User: The target is an RNA 2',3'-cyclic phosphodiesterase from Actinomycetota, possibly a single domain: MTRAFISVPLPEMIRANLLELDRTQQGISWSPPGQWHITLQFFEDVDIKKVKELLLGMKAQGAVATIGPRVTRLGEEVLVVPVNGLSRLAEQVRSTMSPQSSGVSLPYVGHITLGRIKKIINADLEGVRIEGSFQVTELLLVESRGTPNGYSHSVVGSQRLV

The starting binder is a nanobody: QVQLQESGGGLVQPGGSLRLSCAASGFTLRYYIMSWVRQAPGEGREWVSTIANITGTTYYADSVKGRFTIARDNVKNTLYLLMDSLKSDDTAVYYCARLDPKTQDLAYWGQGTQVTVSS

In silico complex, binder last:
């Protein structure tokens, strides 16, 4: 039983932009900056060896990811930065990793999760300007494990894009 | 309590227009990714349209692109589907739903509104 995801890692310049956000706000449970990423495909319970083999065999072109332009919410409790430009890549990942689900095929909505609002906050970060773009050249397979203090992330595979 | 209530369906001739409404209660609609899905008699569910507030983007199935428009009114907390140039193939029960982007499942569904396109 392995919780995992296919991830687009953030370049250093993009991570540096996100680090300029005021993270001293009370009432927000921030994701660790080292874990900031863009998820293309989430797996609640997967055979990670099989997913790694599929990732290594995948041939895909890179994409330009555009973040922002502002911090927003995804649901009432989650602060995110929107990401555009990855819909085609995300669909290729989904089709490669298995179309076993017989459910409705829905569009990909890209984002970077910053943190969760846990209580009333004095200043809402929604609307704060955050922008950037970068060429996506690599996908990571990340294993996620629950710990008492959150989730631990381990990169267990990677694939370069052309 | 999360509730979604669709309305505005009816009988319409081919080439006609309808506006469907989905009143949301128990949550603030603008924070969520919202979709329209339809189901024709004896068929599986078919995705129609999605509005993703976090990107400001609307999405449409190829079968409705150029004819349907998804919209919302944040003051009324209501989602709309504006349907033009209706065809007999558009006959279905239409549902609005709230998407969970992590699981890629629609988490909450309304009861649906019937649209019938017939001469």
């Amino acid at each position: 039983m392995t919780r995992a995801f296919i991830s687009v890692p953030l370049p250093e310049m993009i991570r540096a932009n996100l680090l300029e956000l005021d993270r001293t706000q009370q009432g927000i449970s921030w994701s660790p900056p080292g874990q900031w990423h863009i998820t293309l495909q989430f797996f609640e319970d997967v055979d990670i060896k099989k997913v790694k083999e599929l990732l290594l065999g995948m041939k895909a072109q890179g994409a330009v990811a555009t973040i922002g332009p502002r911090v927003t919410r995804l649901g009432e409790e989650v602060l995110v930065v929107p990401v555009n430009g990855l819909s085609r890549l995300a669909e290729q990942v989904r089709s490669t990793m298995s179309p076993q689900s017989s459910g409705v095929s829905l569009p990909y909505v890209g984002h970077i999760t910053l943190g969760r609002i846990k209580k009333i906050i004095n200043a809402d970060l929604e609307g704060v300007r955050i922008e950037g773009s970068f060429q996506v050249t690599e996908l990571l397979l990340v294993e996620s494990r629950g710990t008492p203090n959150g989730y631990s992330h381990s990169v267990v595979g990677s694939q370069r894009l052309v | 309590q999360v509730q979604l209530q669709e309305s505005g369906g009816g009988l319409v001739q081919p080439g006609g227009s309808l506006r469907l409404s989905c009143a949301a209660s128990g949550f603030t609609l603008r924070y969520y990714i919202m979709s329209w899905v339809r189901q024709a008699p004896g068929e599986g569910r078919e995705w129609v349209s999605t509005i993703a507030n976090i990107t400001g983007t609307t999405y449409y199935a190829d079968s409705v692109k150029g004819r349907f428009t998804i919209a919302r009114d944040n003051v009324k907390n209501t989602l709309y589907l504006l349907m033009d140039s209706l065809k007999s193939d558009d006959t279905a029960v239409y549902y609005c739903a709230r998407l969970d982007p992590k699981t890629q499942d629609l988490a909450y569904w309304g009861q649906g509104t019937q649209v019938t396109v017939s001469s």

Where does it sit?

Reply: Its CDR1 lies against target Arg73, Gly75 and Glu76. Other binder side chains cover a largely nonpolar surface that includes target Leu74, Pro82 and the loop carrying Val104, Leu106, Pro107 and Val109. Numbering is sequential along each chain, with no antibody scheme. All structures and binding effects here are computed, and none has been tested experimentally.

User: The starting design is our reference until a mutation improves on it. The first round is p.Lys102Gly in CDR3, where the lysine rests on target Phe42, near the like-charged Arg3. What happens?

Reply: Computed binding goes down. Gly102 has no stable target contact, and binder Leu99 leaves target Leu106, although binder Ile54 picks up target Val80. Lost packing or a looser loop may outweigh any relief from charge repulsion.

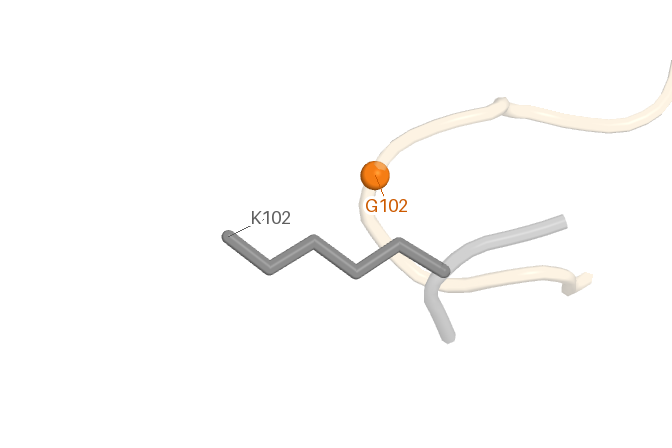
The p.Lys102Gly site, with the old binder overlaid on the new pose, shows the old side chain in gray and the new residue in orange, while target residues, otherwise blue, are too distant to appear. Each close-up shows one of several predicted models, with close polar atoms joined by dashes; the text counts only contacts that most of the models share.

User: Tyr31 in CDR1 lies against target Arg73, Gly75 and Glu76, and its backbone hydrogen-bonds to that of Gly75. What about p.Tyr31His?

Reply: It is predicted to be neutral, so tyrosine stays. Histidine keeps everything except the Glu76 contact. A smaller ring seems sufficient, and the backbone bond needs no particular side-chain group.

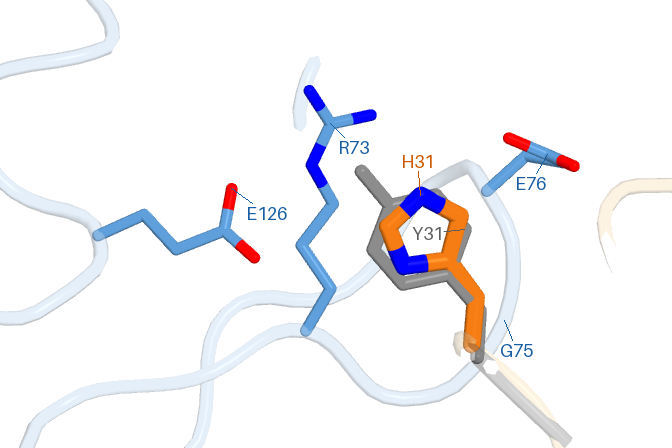
The p.Tyr31His site is shown with target Arg73, Gly75, Glu76 and Glu126.

User: How does p.Gln104Asp fare? This CDR3 glutamine hydrogen-bonds to target Arg94.

Reply: It ranks worse. Aspartate only grazes target Leu106 and forms no salt bridge with Arg94, perhaps because it is too short. Binder Leu99 and Lys102 also lose their target contacts.

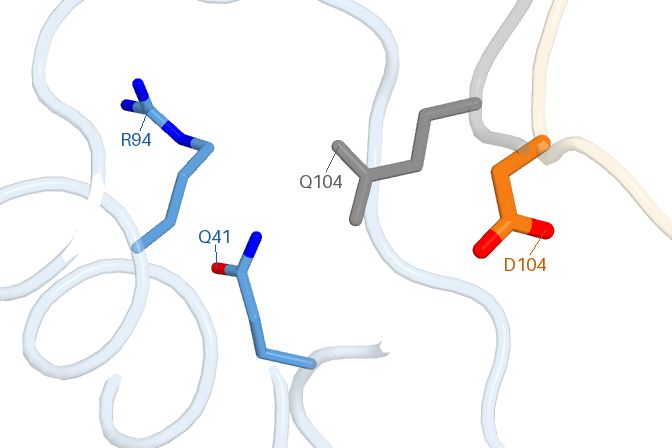
Target Gln41 and Arg94 appear beside p.Gln104Asp.

User: Ile33 in CDR1 touches target Leu74 and Val109. What does p.Ile33Val do?

Reply: It gives a predicted loss. Valine keeps Val109 but no longer reaches Leu74, suggesting that isoleucine's extra carbon is needed to span these two hydrophobic side chains.

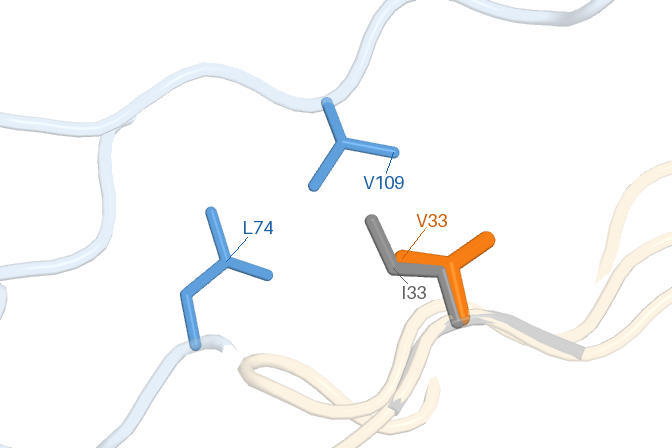
The p.Ile33Val site is shown with target Leu74 and Val109.

User: And p.Ser35Gly, at a CDR1 position with no stable target contact?

Reply: It comes out far behind in the prediction. The binder cannot be placed reliably on the target, so contacts offer no explanation. One possibility is that serine supports the nanobody's own structure beneath the binding surface.

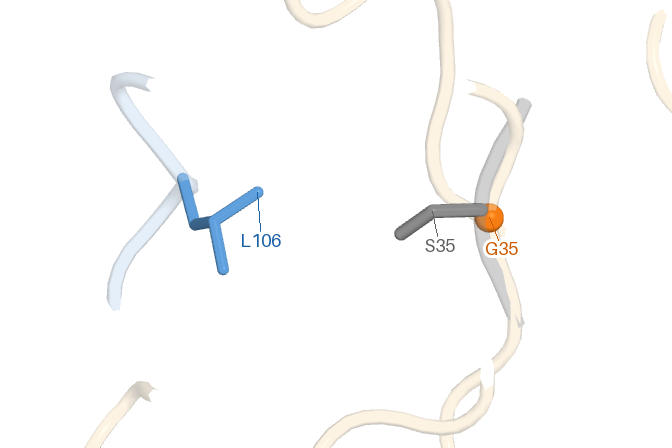
Target Leu106 is drawn near p.Ser35Gly.

User: Thr50 in CDR2 sits against target Pro107. How about p.Thr50Ser?

Reply: This is predicted to be deleterious. Serine still touches Pro107, so the contacts do not explain the result. Threonine's methyl group may give a closer fit or steady the local backbone.

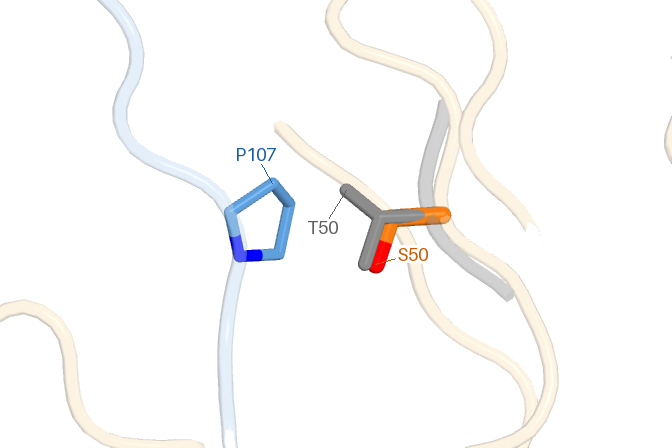
The p.Thr50Ser site is shown with target Pro107.

User: Thr28 in CDR1 hydrogen-bonds to target Glu76 through both backbone and side chain. What follows from p.Thr28Asn?

Reply: Computed binding goes up, and this design becomes the reference. Asn28 retains only the backbone bond, so the contacts do not account for the gain. Asparagine might favor a loop shape that suits this site.

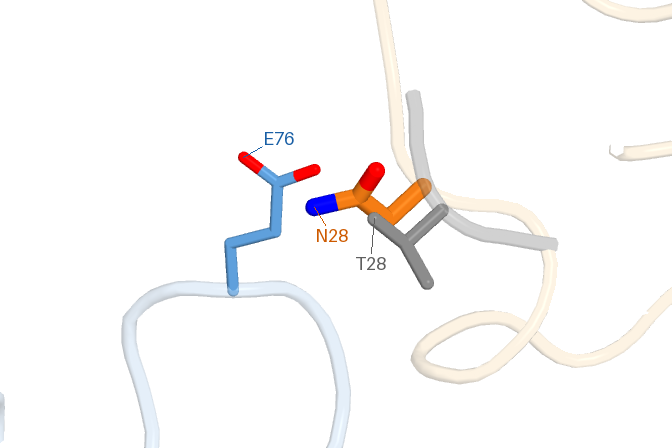
Target Glu76 appears beside p.Thr28Asn.

User: In this reference, binder Gln104 hydrogen-bonds to the backbone of target Leu106. What about p.Gln104Met?

Reply: It ranks better and is carried forward with Asn28. Methionine lies against target His111, and binder Asp105 gains a hydrogen bond to target Ser102. Binder Pro101 gives up His111, while binder Lys102 leaves target Phe42 and Arg3. A flexible, nonpolar chain probably suits the histidine ring, though the wider shift in CDR3 contacts may also contribute.

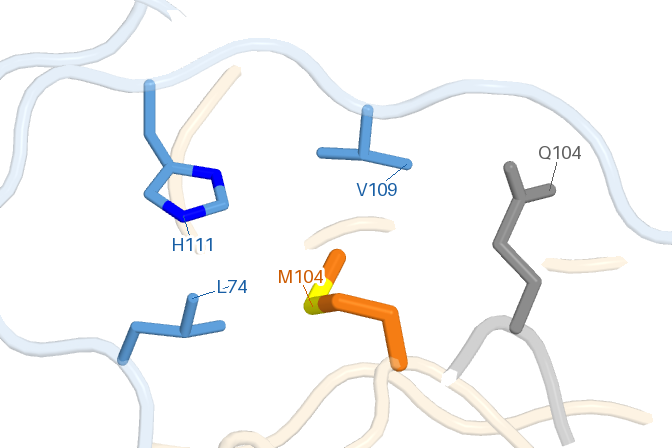
The p.Gln104Met site is shown with target Leu74, Val109 and His111, the old binder overlaid on the new pose.

User: With that methionine against target His111, what does p.Met104Ile do?

Reply: The result is a predicted loss. Isoleucine loses His111 and merely brushes target Leu106, and the bond from binder Asp105 to target Ser102 disappears. Hydrophobicity alone seems insufficient: methionine's longer, unbranched shape probably matters.

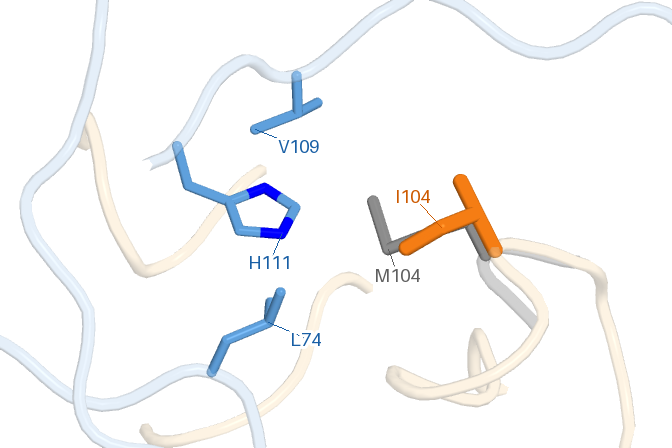
Target Leu74, Val109 and His111 are drawn around p.Met104Ile.

User: Binder Lys102 now has no lasting target partner. How does p.Lys102Glu compare?

Reply: Computed binding is about level, and lysine stays. Glutamate forms a salt bridge with target Arg116, but the cost of taking water away from both charges may cancel the attraction.

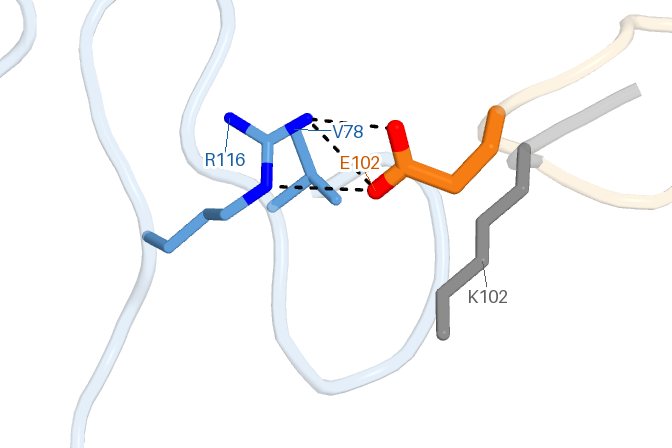
The p.Lys102Glu site is shown with target Val78 and Arg116.

User: Ile54 in CDR2 nestles among target Thr72, Leu74, Val80, Pro82 and Val109. What happens with p.Ile54Tyr?

Reply: It comes out behind in the prediction. Tyrosine adds a hydrogen bond to the backbone of target Gly110 but loses Leu74 and Val80. Binder Ala52 also leaves target Val109, and binder Asp105 loses its bond. The long, flat side chain probably fits this nonpolar patch less well than compact isoleucine.

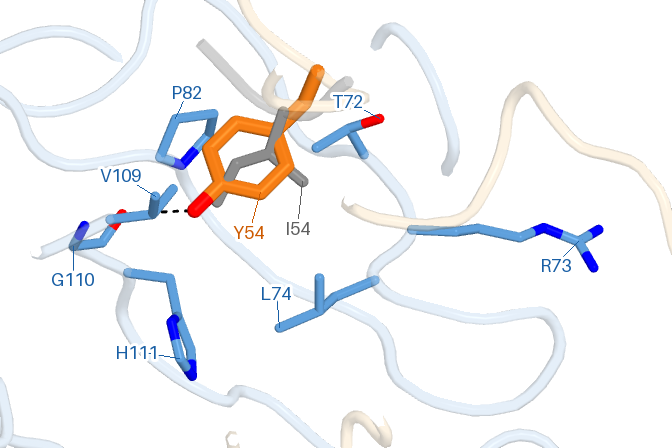
Target Thr72, Leu74, Pro82, Val109 and Gly110 are among the residues around p.Ile54Tyr.

User: Pro101 in CDR3 touches target Leu74. And p.Pro101Ala?

Reply: Computed binding goes down. Alanine still meets Leu74, but binder Met104 and Asp105 lose target His111 and Ser102, respectively. Proline restricts its backbone, which may help hold these nearby residues in position.

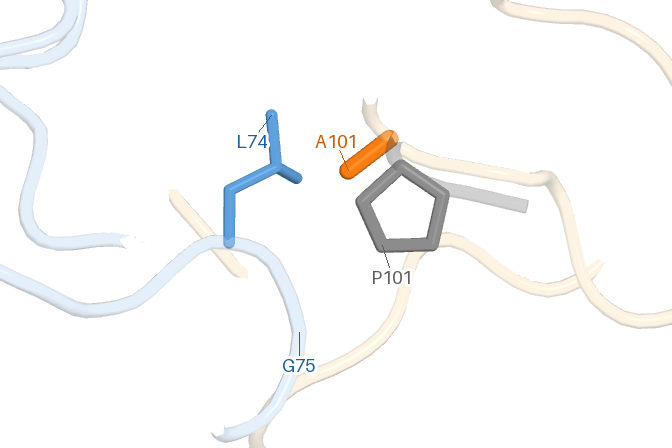
The p.Pro101Ala site is shown with target Leu74 and Gly75.

User: Tyr32 in CDR1 covers target Gly75 and Glu76 and hydrogen-bonds to the Glu76 backbone. What about p.Tyr32Asn?

Reply: It brings a large predicted loss. Asparagine only skims those residues, and the hydrogen bond is gone. Binder Tyr31 loses Glu76, and binder Met104 and Asp105 lose their partners. Binder Leu99 gains target Leu106, but binder Lys102 approaches the like-charged target Arg3. Tyrosine's ring and reach seem to anchor the pose well beyond CDR1.

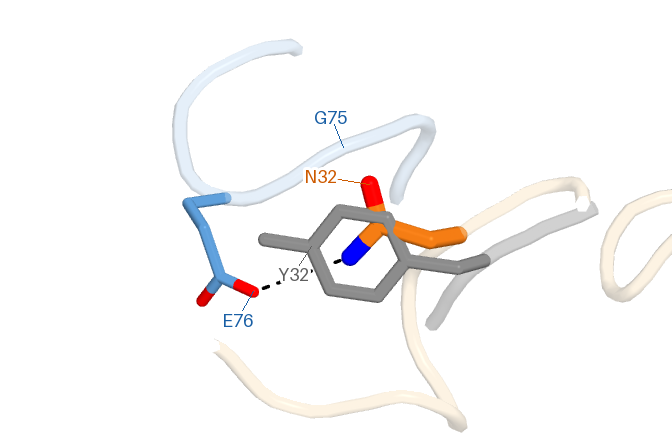
Target Gly75 and Glu76 appear beside p.Tyr32Asn.

User: Leu99 in CDR3 makes only glancing contact with target Leu106. How does p.Leu99Trp fare?

Reply: It is predicted to be beneficial and joins Asn28 and Met104 in the reference. Tryptophan spreads across target Leu106, Pro107 and Val109, and binder Met104 now reaches Val109 too. The broad indole ring probably fills space that leucine leaves open against this hydrophobic loop.

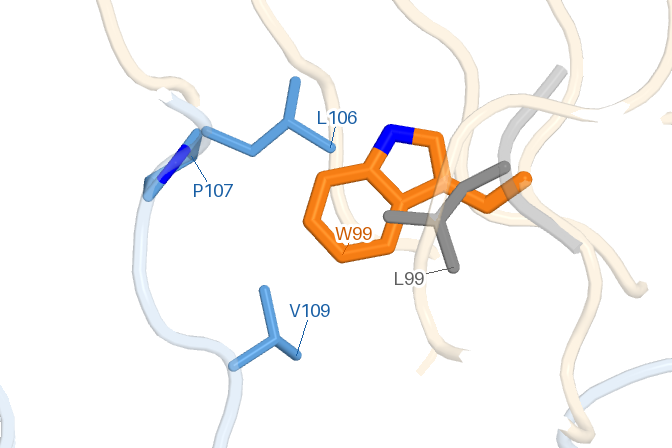
The p.Leu99Trp site is shown with target Leu106, Pro107 and Val109.

User: Binder Lys102 still lacks a stable target contact. What does p.Lys102Glu do with Trp99 present?

Reply: It ranks about the same, so the reference stands. The salt bridge to target Arg116 forms again, and binder Thr55 gains contact with target Pro82. As before, the charge pair may only repay the cost of displacing water.

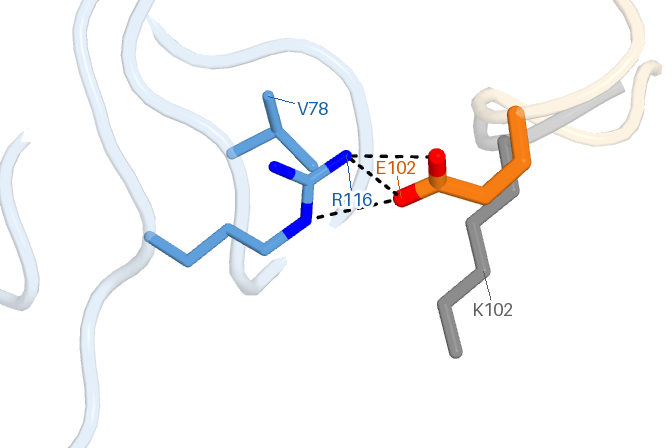
Target Val78 and Arg116 are drawn near p.Lys102Glu.

User: Which design is best overall?

Reply: The one carrying p.Thr28Asn, p.Leu99Trp and p.Gln104Met, which comes out far ahead of the start in the prediction: QVQLQESGGGLVQPGGSLRLSCAASGFNLRYYIMSWVRQAPGEGREWVSTIANITGTTYYADSVKGRFTIARDNVKNTLYLLMDSLKSDDTAVYYCARWDPKTMDLAYWGQGTQVTVSS

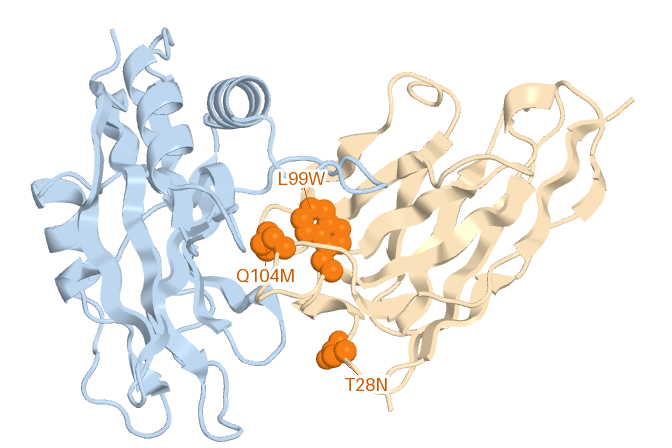
The final complex shows the target in pale blue and the binder in pale orange, with side chains that differ from the start as orange spheres.

User: What does this target want from a binder?

Reply: The predictions favor well-fitted nonpolar contact. On the binder, that means a broad aromatic at 99 against target Leu106, Pro107 and Val109, a long, flexible methionine at 104 against target Leu74, Val109 and His111, and isoleucines at 33 and 54 spanning target Leu74 and Val109. Binder Trp47, Thr50 and Tyr59 complete the cover over target Pro107.

Around target Gly75 and Glu76, they favor binder Tyr32 with its hydrogen bond to the target backbone, asparagine at 28, and either tyrosine or histidine at 31. Binder Arg30 pairs with target Glu126, though no round tests its value.

They also favor keeping binder Ser35 and Pro101, probably for structural support, while an added salt bridge from 102 offers no clear predicted gain. The changes they disfavor are shorter side chains at 32, 33 or 50, glycine at 35 or 102, tyrosine at 54, and aspartate or isoleucine at 104.